Designing a minibinder against a Balneolaceae gamma-glutamylcyclotransferase

The binder covers a mostly helical surface of a gamma-glutamylcyclotransferase from Balneolaceae, where stretches from the beginning, middle and end of the target chain come together. The surface is rich in lysine and arginine, with hydrophobic side chains lying among them. All structures and outcomes described here are computed predictions, and none comes from a laboratory measurement.

Target sequence: MVENNPNHYFAYGSNLHPIRLESRLGQVDFFGKGKLKSTEIHFHKRGSDGSGKATIQSTSDQDKIAWGAVYELSKKQEKLLDKFESLGAGYHKTYVDVEMENGNIAPCFTYEGMTEYVDFNSLPFHWYKQLVIEGSRYLKFPENYIDFLENIPSEADPNDKRVSTNRRLIKLMKEKK

Starting binder, 68 residues: MDQKDARELLIEKYGANEDELDEFGVMLLEKNFNYSPLSKMTEKELTDYMEDFIEKFVKKLQKEKAAQ

Co-folded model of the target and the binder:
């Protein structure tokens, strides 16, 4: 590994599905599916809308795995993604070594929730959870991982316009083969 | 102007929040699915299309904020 600033982005939450990421960044280049060992996904990072958002945390339990998608982004796309993550507040850019399906290690950047934004009472909105699950299904993550995600509690988003926008997005995601 | 420049403009010049940017992105994807796909446009065609789309979206956004 030569640098701390790789071109590859590791998505593990709402940005898993390429159509969702395209809604934010324009056409993206999918590099492959990958995983982080000794890593847990959680949904307790408080977003600016009061809901829980996905984050990851290192653990000593080697059986814990966080699955994700690796995208190759241009510098312009990375800068735009940084702006989106700043608008949501409470994430910081970090660097991870992702194990790809072929066993190769891909150095990636990703976004991890800041400790100050942990809120164990927050729940993801239903549509947010669905973005994660639909991305996981599209990428064919292991069924037990998807079952785990389906069992995470979620709540209704009171903002009808935001619900409508995300339902439209999910429809587009499901139309992609 | 490409899609990345458009979103940057919406943030920096028009103060679009995350939800408004997501609405923009979904509307643009719906256009790509229902009309001349953006991936088939020349750079000039894309630039002209994006300028018009941004102008209409900004008018929509300003109208919605005024109604609040």
């Amino acid at each position: 590994m030569v640098e701390n600033n790789p071109n590859h982005y590791f998505a593990y939450g709402s940005n898993l599905h390429p159509i969702r990421l395209e809604s934010r960044l324009g056409q993206v280049d999918f590099f492959g599916k990958g995983k982080l060992k000794s890593t847990e996904i959680h949904f307790h990072k408080r977003g600016s809308d009061g809901s829980g958002k996905a984050t990851i945390q290192s653990t000593s339990d080697q059986d814990k795995i966080a699955w994700g998608a690796v995208y190759e982004l241009s510098k312009k796309q990375e800068k735009l993604l940084d702006k989106f993550e700043s608008l949501g507040a409470g994430y910081h850019k970090t660097y991870v070594d992702v194990e790809m399906e072929n066993g190769n290690i891909a150095p990636c950047f990703t976004y991890e929730g800041m400790t100050e934004y942990v809120d164990f009472n927050s729940l993801p909105f239903h549509w947010y959870k669905q973005l994660v699950i639909e991305g996981s299904r599209y990428l064919k993550f292991p069924e037990n991982y998807i079952d785990f995600l389906e069992n995470i509690p979620s709540e209704a988003d009171p903002n009808d316009k935001r619900v409508s926008t995300n339902r439209r997005l999910i429809k587009l995601m499901k139309e992609k083969k | 102007m490409d899609q990345k420049d458009a979103r940057e403009l919406l943030i920096e010049k028009y103060g679009a929040n995350e939800d408004e940017l997501d609405e923009f992105g979904v509307m643009l994807l719906e256009k790509n699915f229902n009309y001349s796909p953006l991936s088939k446009m020349t750079e000039k065609e894309l630039t002209d299309y994006m300028e018009d789309f941004i102008e209409k979206f900004v008018k929509k956004l300003q109208k919605e904020k005024a109604a609040q």

The binder's first helix lies against target Lys76, Leu80 and Lys83. Its second helix runs from target Arg24 and Phe84 across to Arg168 and Leu172 and leads into a loop, while its fourth helix passes target Lys161. In each round, a script makes one or two replacements in the binder, and the result is compared with the best design so far.

Round 1 makes the replacement E30L in the second helix, where binder Glu30 forms a salt bridge with target Arg168 and rests against Leu172. Predicted binding is reduced, and the glutamate stays. The leucine touches both target residues but cannot pair with the arginine's charge, which probably accounts for the loss.

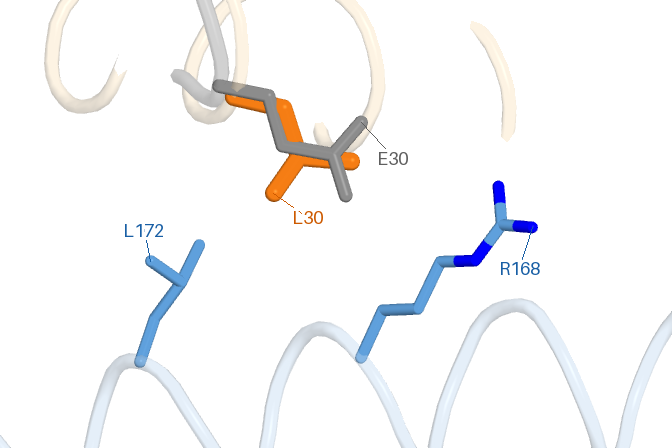
E30L beside target Arg168 and Leu172, with the old side chain in gray, the new one in orange and target residues in blue. The close-ups each come from a single predicted structure, whose polar contacts are dashed; the text goes by what most predictions agree on, which may be fewer bonds.

Round 2 combines E8L and D19L. Binder Glu8, in the first helix, leans on target Lys83, and binder Asp19, in the second, forms a salt bridge with target Arg162. The pair is predicted to be harmless, but brings no gain and is not kept. The new Leu8 touches target Leu80 and Lys83, and the new Leu19 stays against Arg162 without the charge pairing. That salt bridge seems dispensable here, although new polar contacts from binder Glu23 to target Thr165 and Arg168 may compensate.

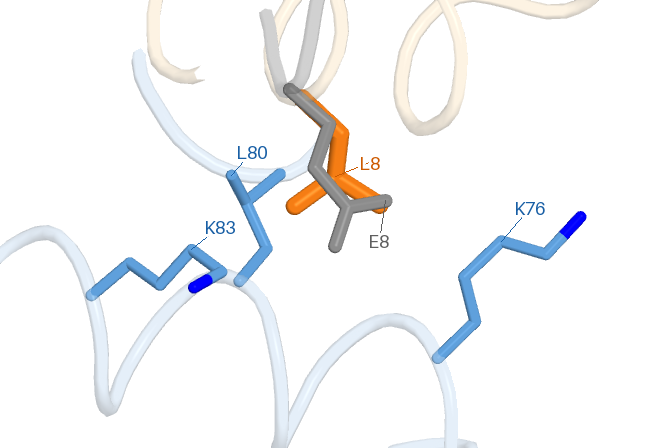
E8L with target Lys76, Leu80 and Lys83.

Round 3 tries E8M alone, again changing the glutamate next to target Lys83. Predicted binding is essentially unchanged, so the starting design stands. The methionine reaches target Leu80 as well as Lys83, while binder Ile11 loses touch with that lysine. Extra hydrophobic contact from position 8 appears to offer little.

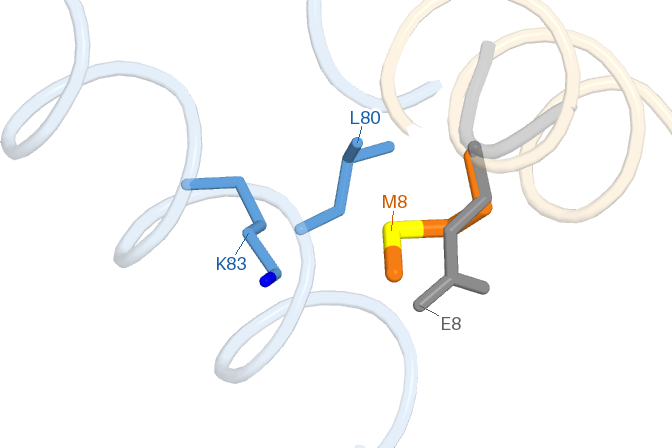
E8M with target Leu80 and Lys83.

Round 4 pairs I11E with M50L. Binder Ile11, in the first helix, lies against target Lys83, while binder Met50, in the fourth, makes no lasting contact with the target. The modelled interface improves, and both replacements are carried forward. The new Glu11 forms a salt bridge with Lys83, and Leu50 remains out of contact. In the binder's loop, Phe33 and Asn34 also pick up contacts with target Lys176. The added charge pair is a plausible cause, but neither replacement is tested alone.

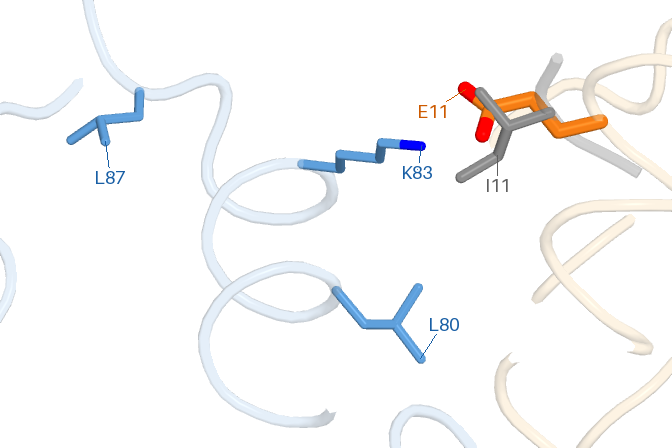
I11E with target Leu80, Lys83 and Leu87.

Round 5 introduces Y35P in the loop. In the best design so far, binder Tyr35 hydrogen-bonds to the backbone of target Glu22 and nestles against Glu22, Gly26 and Gln27. The modelled interaction gets much weaker, and the tyrosine is retained. Proline keeps none of these contacts, and the neighbouring loop residues let go of target Lys176. It lacks the tyrosine's reach and hydroxyl group, and its constrained backbone may also reshape the loop.

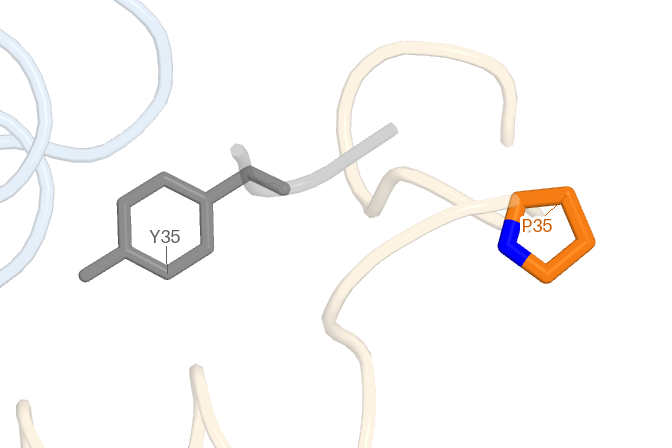
Y35P, with the old binder laid onto the new pose and no target residue near enough to draw.

Round 6 tests K4A with F33L. Binder Lys4, in the first helix, touches target Lys76 and Leu80, and binder Phe33 sits against target Leu172, Glu175 and Lys176. The modelled interaction stays about as strong, and neither replacement is adopted. The alanine touches only Lys76, the leucine has no stable partner, and binder Asn34 loses its hydrogen bond to Lys176. Either these loop contacts matter little, or removing a positive charge near target Lys76 offsets their loss.

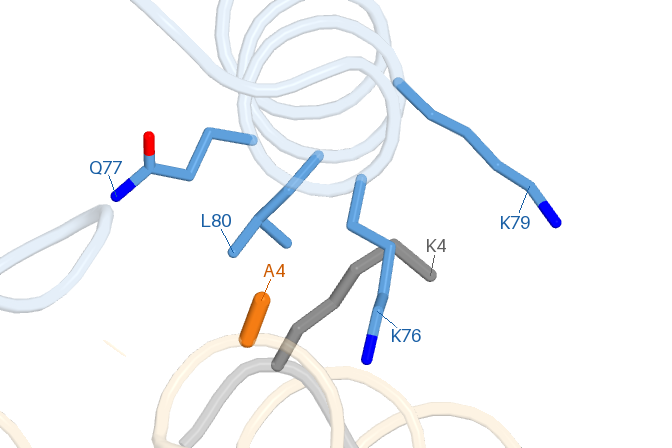
K4A with target Lys76, Gln77, Lys79 and Leu80.

Round 7 makes E30D and E64D. Binder Glu30 pairs with target Arg168 and touches Leu172, and binder Glu64, in the fourth helix, pairs with target Lys161. Together the replacements are predicted to impair binding severely, and both are dropped. Each aspartate still forms its salt bridge, so the local contacts do not explain the result. Shorter side chains might pull the binder out of position, which would fit binder Glu18 losing contact with target Phe84.

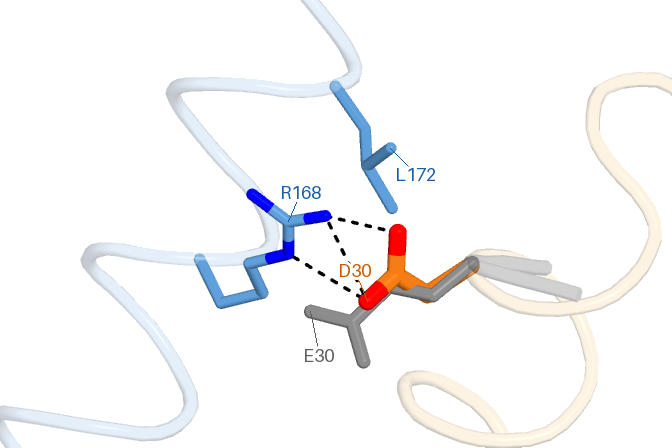
E30D with target Arg168 and Leu172.

Round 8 changes the loop with F33D and N34Q. Binder Phe33 covers target Leu172, Glu175 and Lys176, and binder Asn34 hydrogen-bonds to that same lysine. The modelled interface deteriorates, so the loop stays as it was. Neither new residue holds on to the target, and binder Tyr35 comes away from target Glu22 and Gly26. An aspartate probably suits the leucine and glutamate there poorly, though the disturbance of Tyr35 could matter as much.

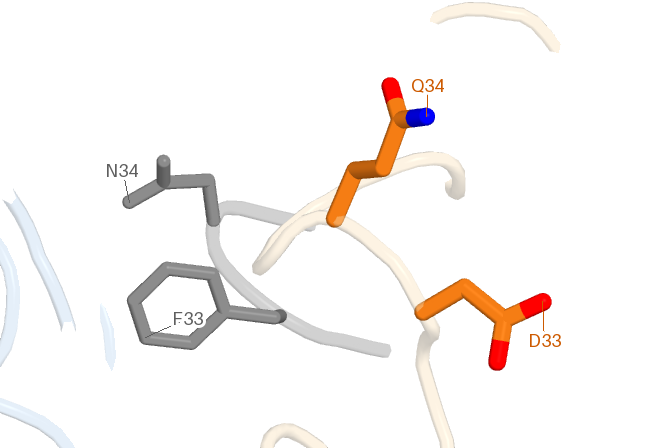
F33D and N34Q, with the old binder overlaid on the new pose and no target residue within drawing range.

Round 9 tries Y35L, replacing the tyrosine that lies on target Glu22, Gly26 and Gln27. This is predicted to be harmful and is not kept. The leucine makes no persistent contact, and the loop again releases target Lys176. Since leucine has none of proline's backbone restriction, the tyrosine's ring and hydrogen bond seem valuable in themselves.

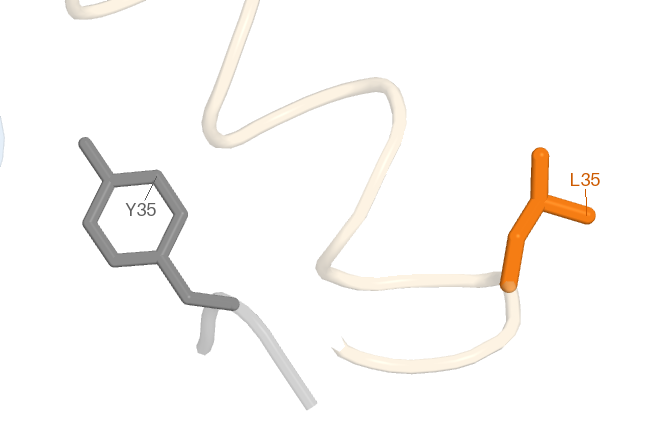
Y35L, with the old binder superposed on the new pose and no target residue close enough to appear.

Round 10 applies E11K to the binder glutamate that pairs with target Lys83. Predicted binding is reduced, and Glu11 remains. The new lysine finds no partner and binder Phe33 loses its contacts, although binder Glu8 now pairs with Lys83. Repulsion between the lysines is a likely cause, consistent with a preference for an acid at position 11.

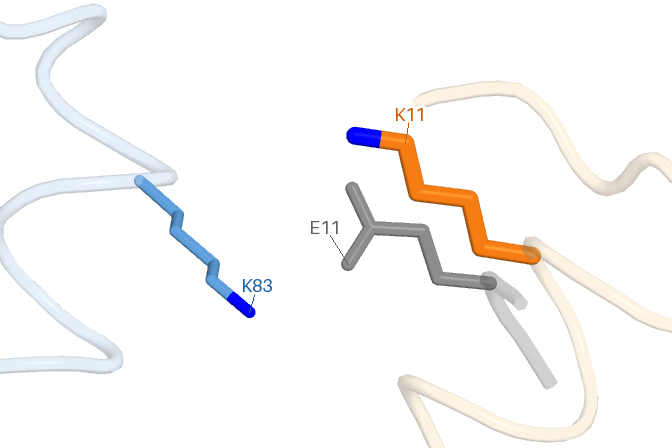
E11K with target Lys83.

Round 11 brings in F33V and N34W, where the binder's phenylalanine meets target Leu172, Glu175 and Lys176 and its asparagine bonds to Lys176. The modelled interaction gets weaker, and the pair is set aside. The valine does not engage the target, while the tryptophan touches target Gly26. As in round 8, binder Tyr35 loses its hydrogen bond to target Glu22, suggesting that changes here may act partly by unsettling that neighbour. The salt bridge from binder Glu11 to target Lys83 also goes.

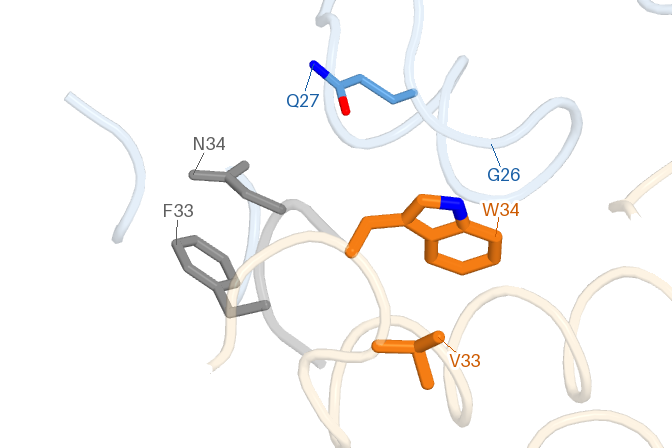
F33V and N34W with target Gly26 and Gln27, the old binder laid onto the new pose.

Round 12 makes L29I in the second helix, where binder Leu29 rests on target Ser23. The modelled interface deteriorates sharply, and the leucine stays. The isoleucine actually touches more of the target, adding Glu22 and Leu172. However, binder Arg7 loses its hydrogen bonds to the backbone of target Ser23 and Arg24. Isoleucine branches closer to the main chain than leucine does, and that shape may shift the fit around Ser23 enough to dislodge Arg7.

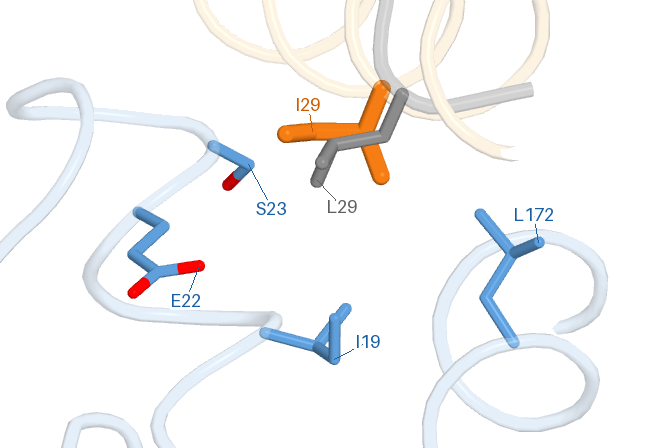
L29I with target Ile19, Glu22, Ser23 and Leu172.

Round 13 combines E18D and E64D. Binder Glu18, in the second helix, forms a salt bridge with target Arg24 and touches Phe84, while binder Glu64 pairs with target Lys161. Predicted binding is greatly reduced, and both glutamates are retained. The new Asp64 keeps its salt bridge, but Asp18 seems too short to reach either partner. That loss may contribute, yet E64D was also present in round 7 and cannot be ruled out.

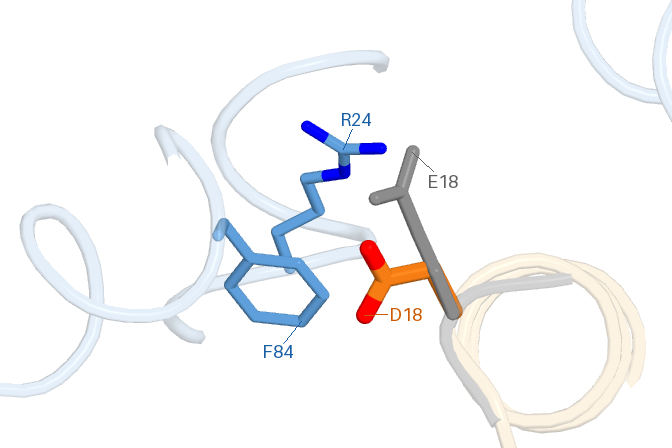
E18D with target Arg24 and Phe84.

Round 14 tests D5R with D19Y. Binder Asp5, in the first helix, forms a salt bridge with target Lys76, as binder Asp19 does with target Arg162. The combination is predicted to be very harmful and is discarded. The new arginine makes no lasting contact, and the tyrosine lies against Arg162 with no charge to offer. Losing the acid at position 19 was tolerated in round 2, so the likelier causes are a positive charge facing Lys76 or the tyrosine's bulk.

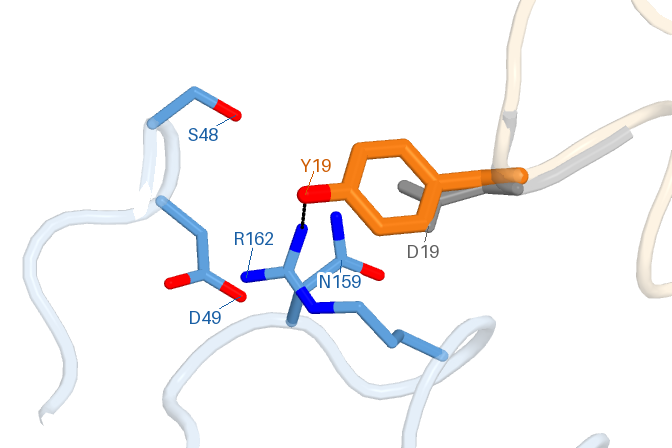
D19Y with target Ser48, Asp49, Asn159 and Arg162.

Round 15 pairs D22L with L29I, both in the second helix. Binder Asp22 forms a salt bridge with target Arg24, and binder Leu29 touches target Ser23. The modelled interaction gets far weaker, so neither is kept. The new Leu22 meets target Thr165 in place of Arg24, the isoleucine contacts target Ile19, Ser23 and Leu172, and binder Asp5 parts from target Lys76. L29I alone already causes a large predicted loss, which leaves the cost of D22L uncertain.

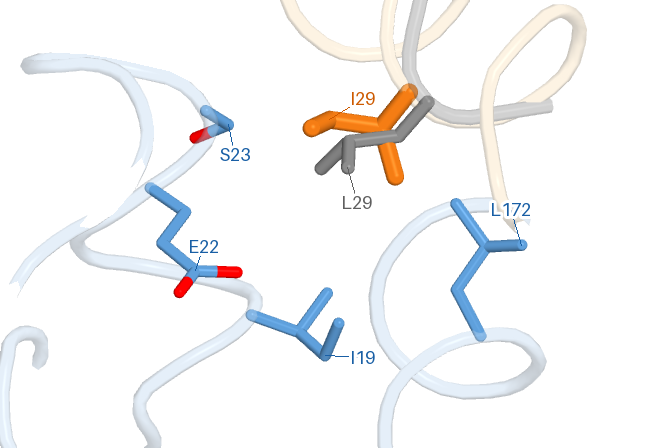
L29I among target Ile19, Glu22, Ser23 and Leu172.

Round 16 makes K4T, replacing the binder lysine that lies against target Lys76 and Leu80. The replacement is predicted to improve binding and is carried forward. Threonine touches the same residues, so the contacts alone do not explain the gain. It may relieve repulsion from Lys76 while preserving the contact with Leu80 that alanine gave up in round 6.

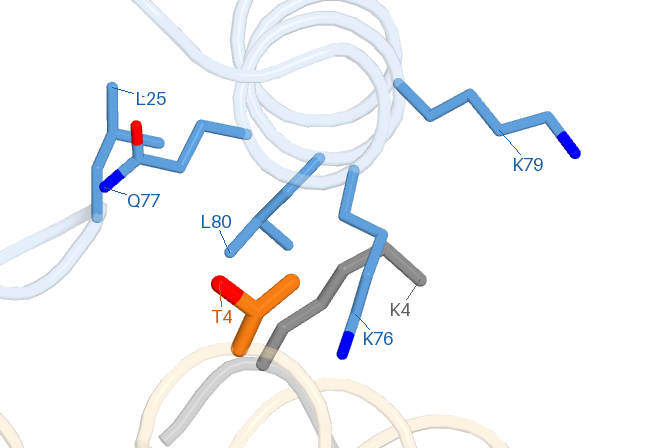
K4T with target Leu25, Lys76, Gln77, Lys79 and Leu80.

The best design overall carries K4T, I11E and M50L. Its predicted binding is greatly improved over the start, and its interface is modelled with confidence.

Final binder: MDQTDARELLEEKYGANEDELDEFGVMLLEKNFNYSPLSKMTEKELTDYLEDFIEKFVKKLQKEKAAQ

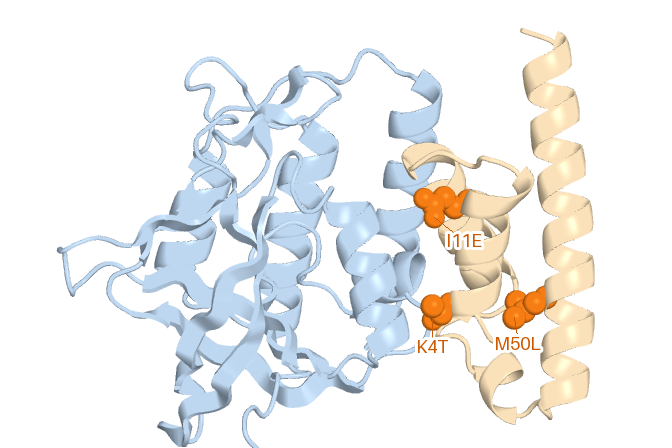
The whole final complex, with the target in pale blue, the binder in pale orange and the side chains changed by K4T, I11E and M50L as orange spheres.

Against this target, the predictions favor a binder that sets acidic side chains opposite the basic surface. On the first helix, binder Asp5 faces target Lys76, and binder Glu11 and Glu12 face target Lys83. Further along, binder Glu18 and Asp22 meet target Arg24, binder Glu30 meets target Arg168, and binder Glu64 meets target Lys161. Single replacements support the acids at positions 11 and 30, while the case for the others rests on contacts or paired changes. Around target Glu22 to Gln27, shape and backbone hydrogen bonds appear to matter most, and the models favor tyrosine at binder position 35 and leucine at 29, with binder Arg7 left in place. At position 4, a small, uncharged threonine is preferred to lysine.

Binder positions 8 and 19 appear to tolerate leucine, as does 33 in the pairing tested. The predictions argue against positive charges facing the target's lysines, isoleucine at position 29, loop changes that displace Tyr35, and shortening Glu64 to aspartate along with Glu18 or Glu30. They also give no reward for added hydrophobic contact that comes at the expense of the binder's hydrogen bonds to the target backbone.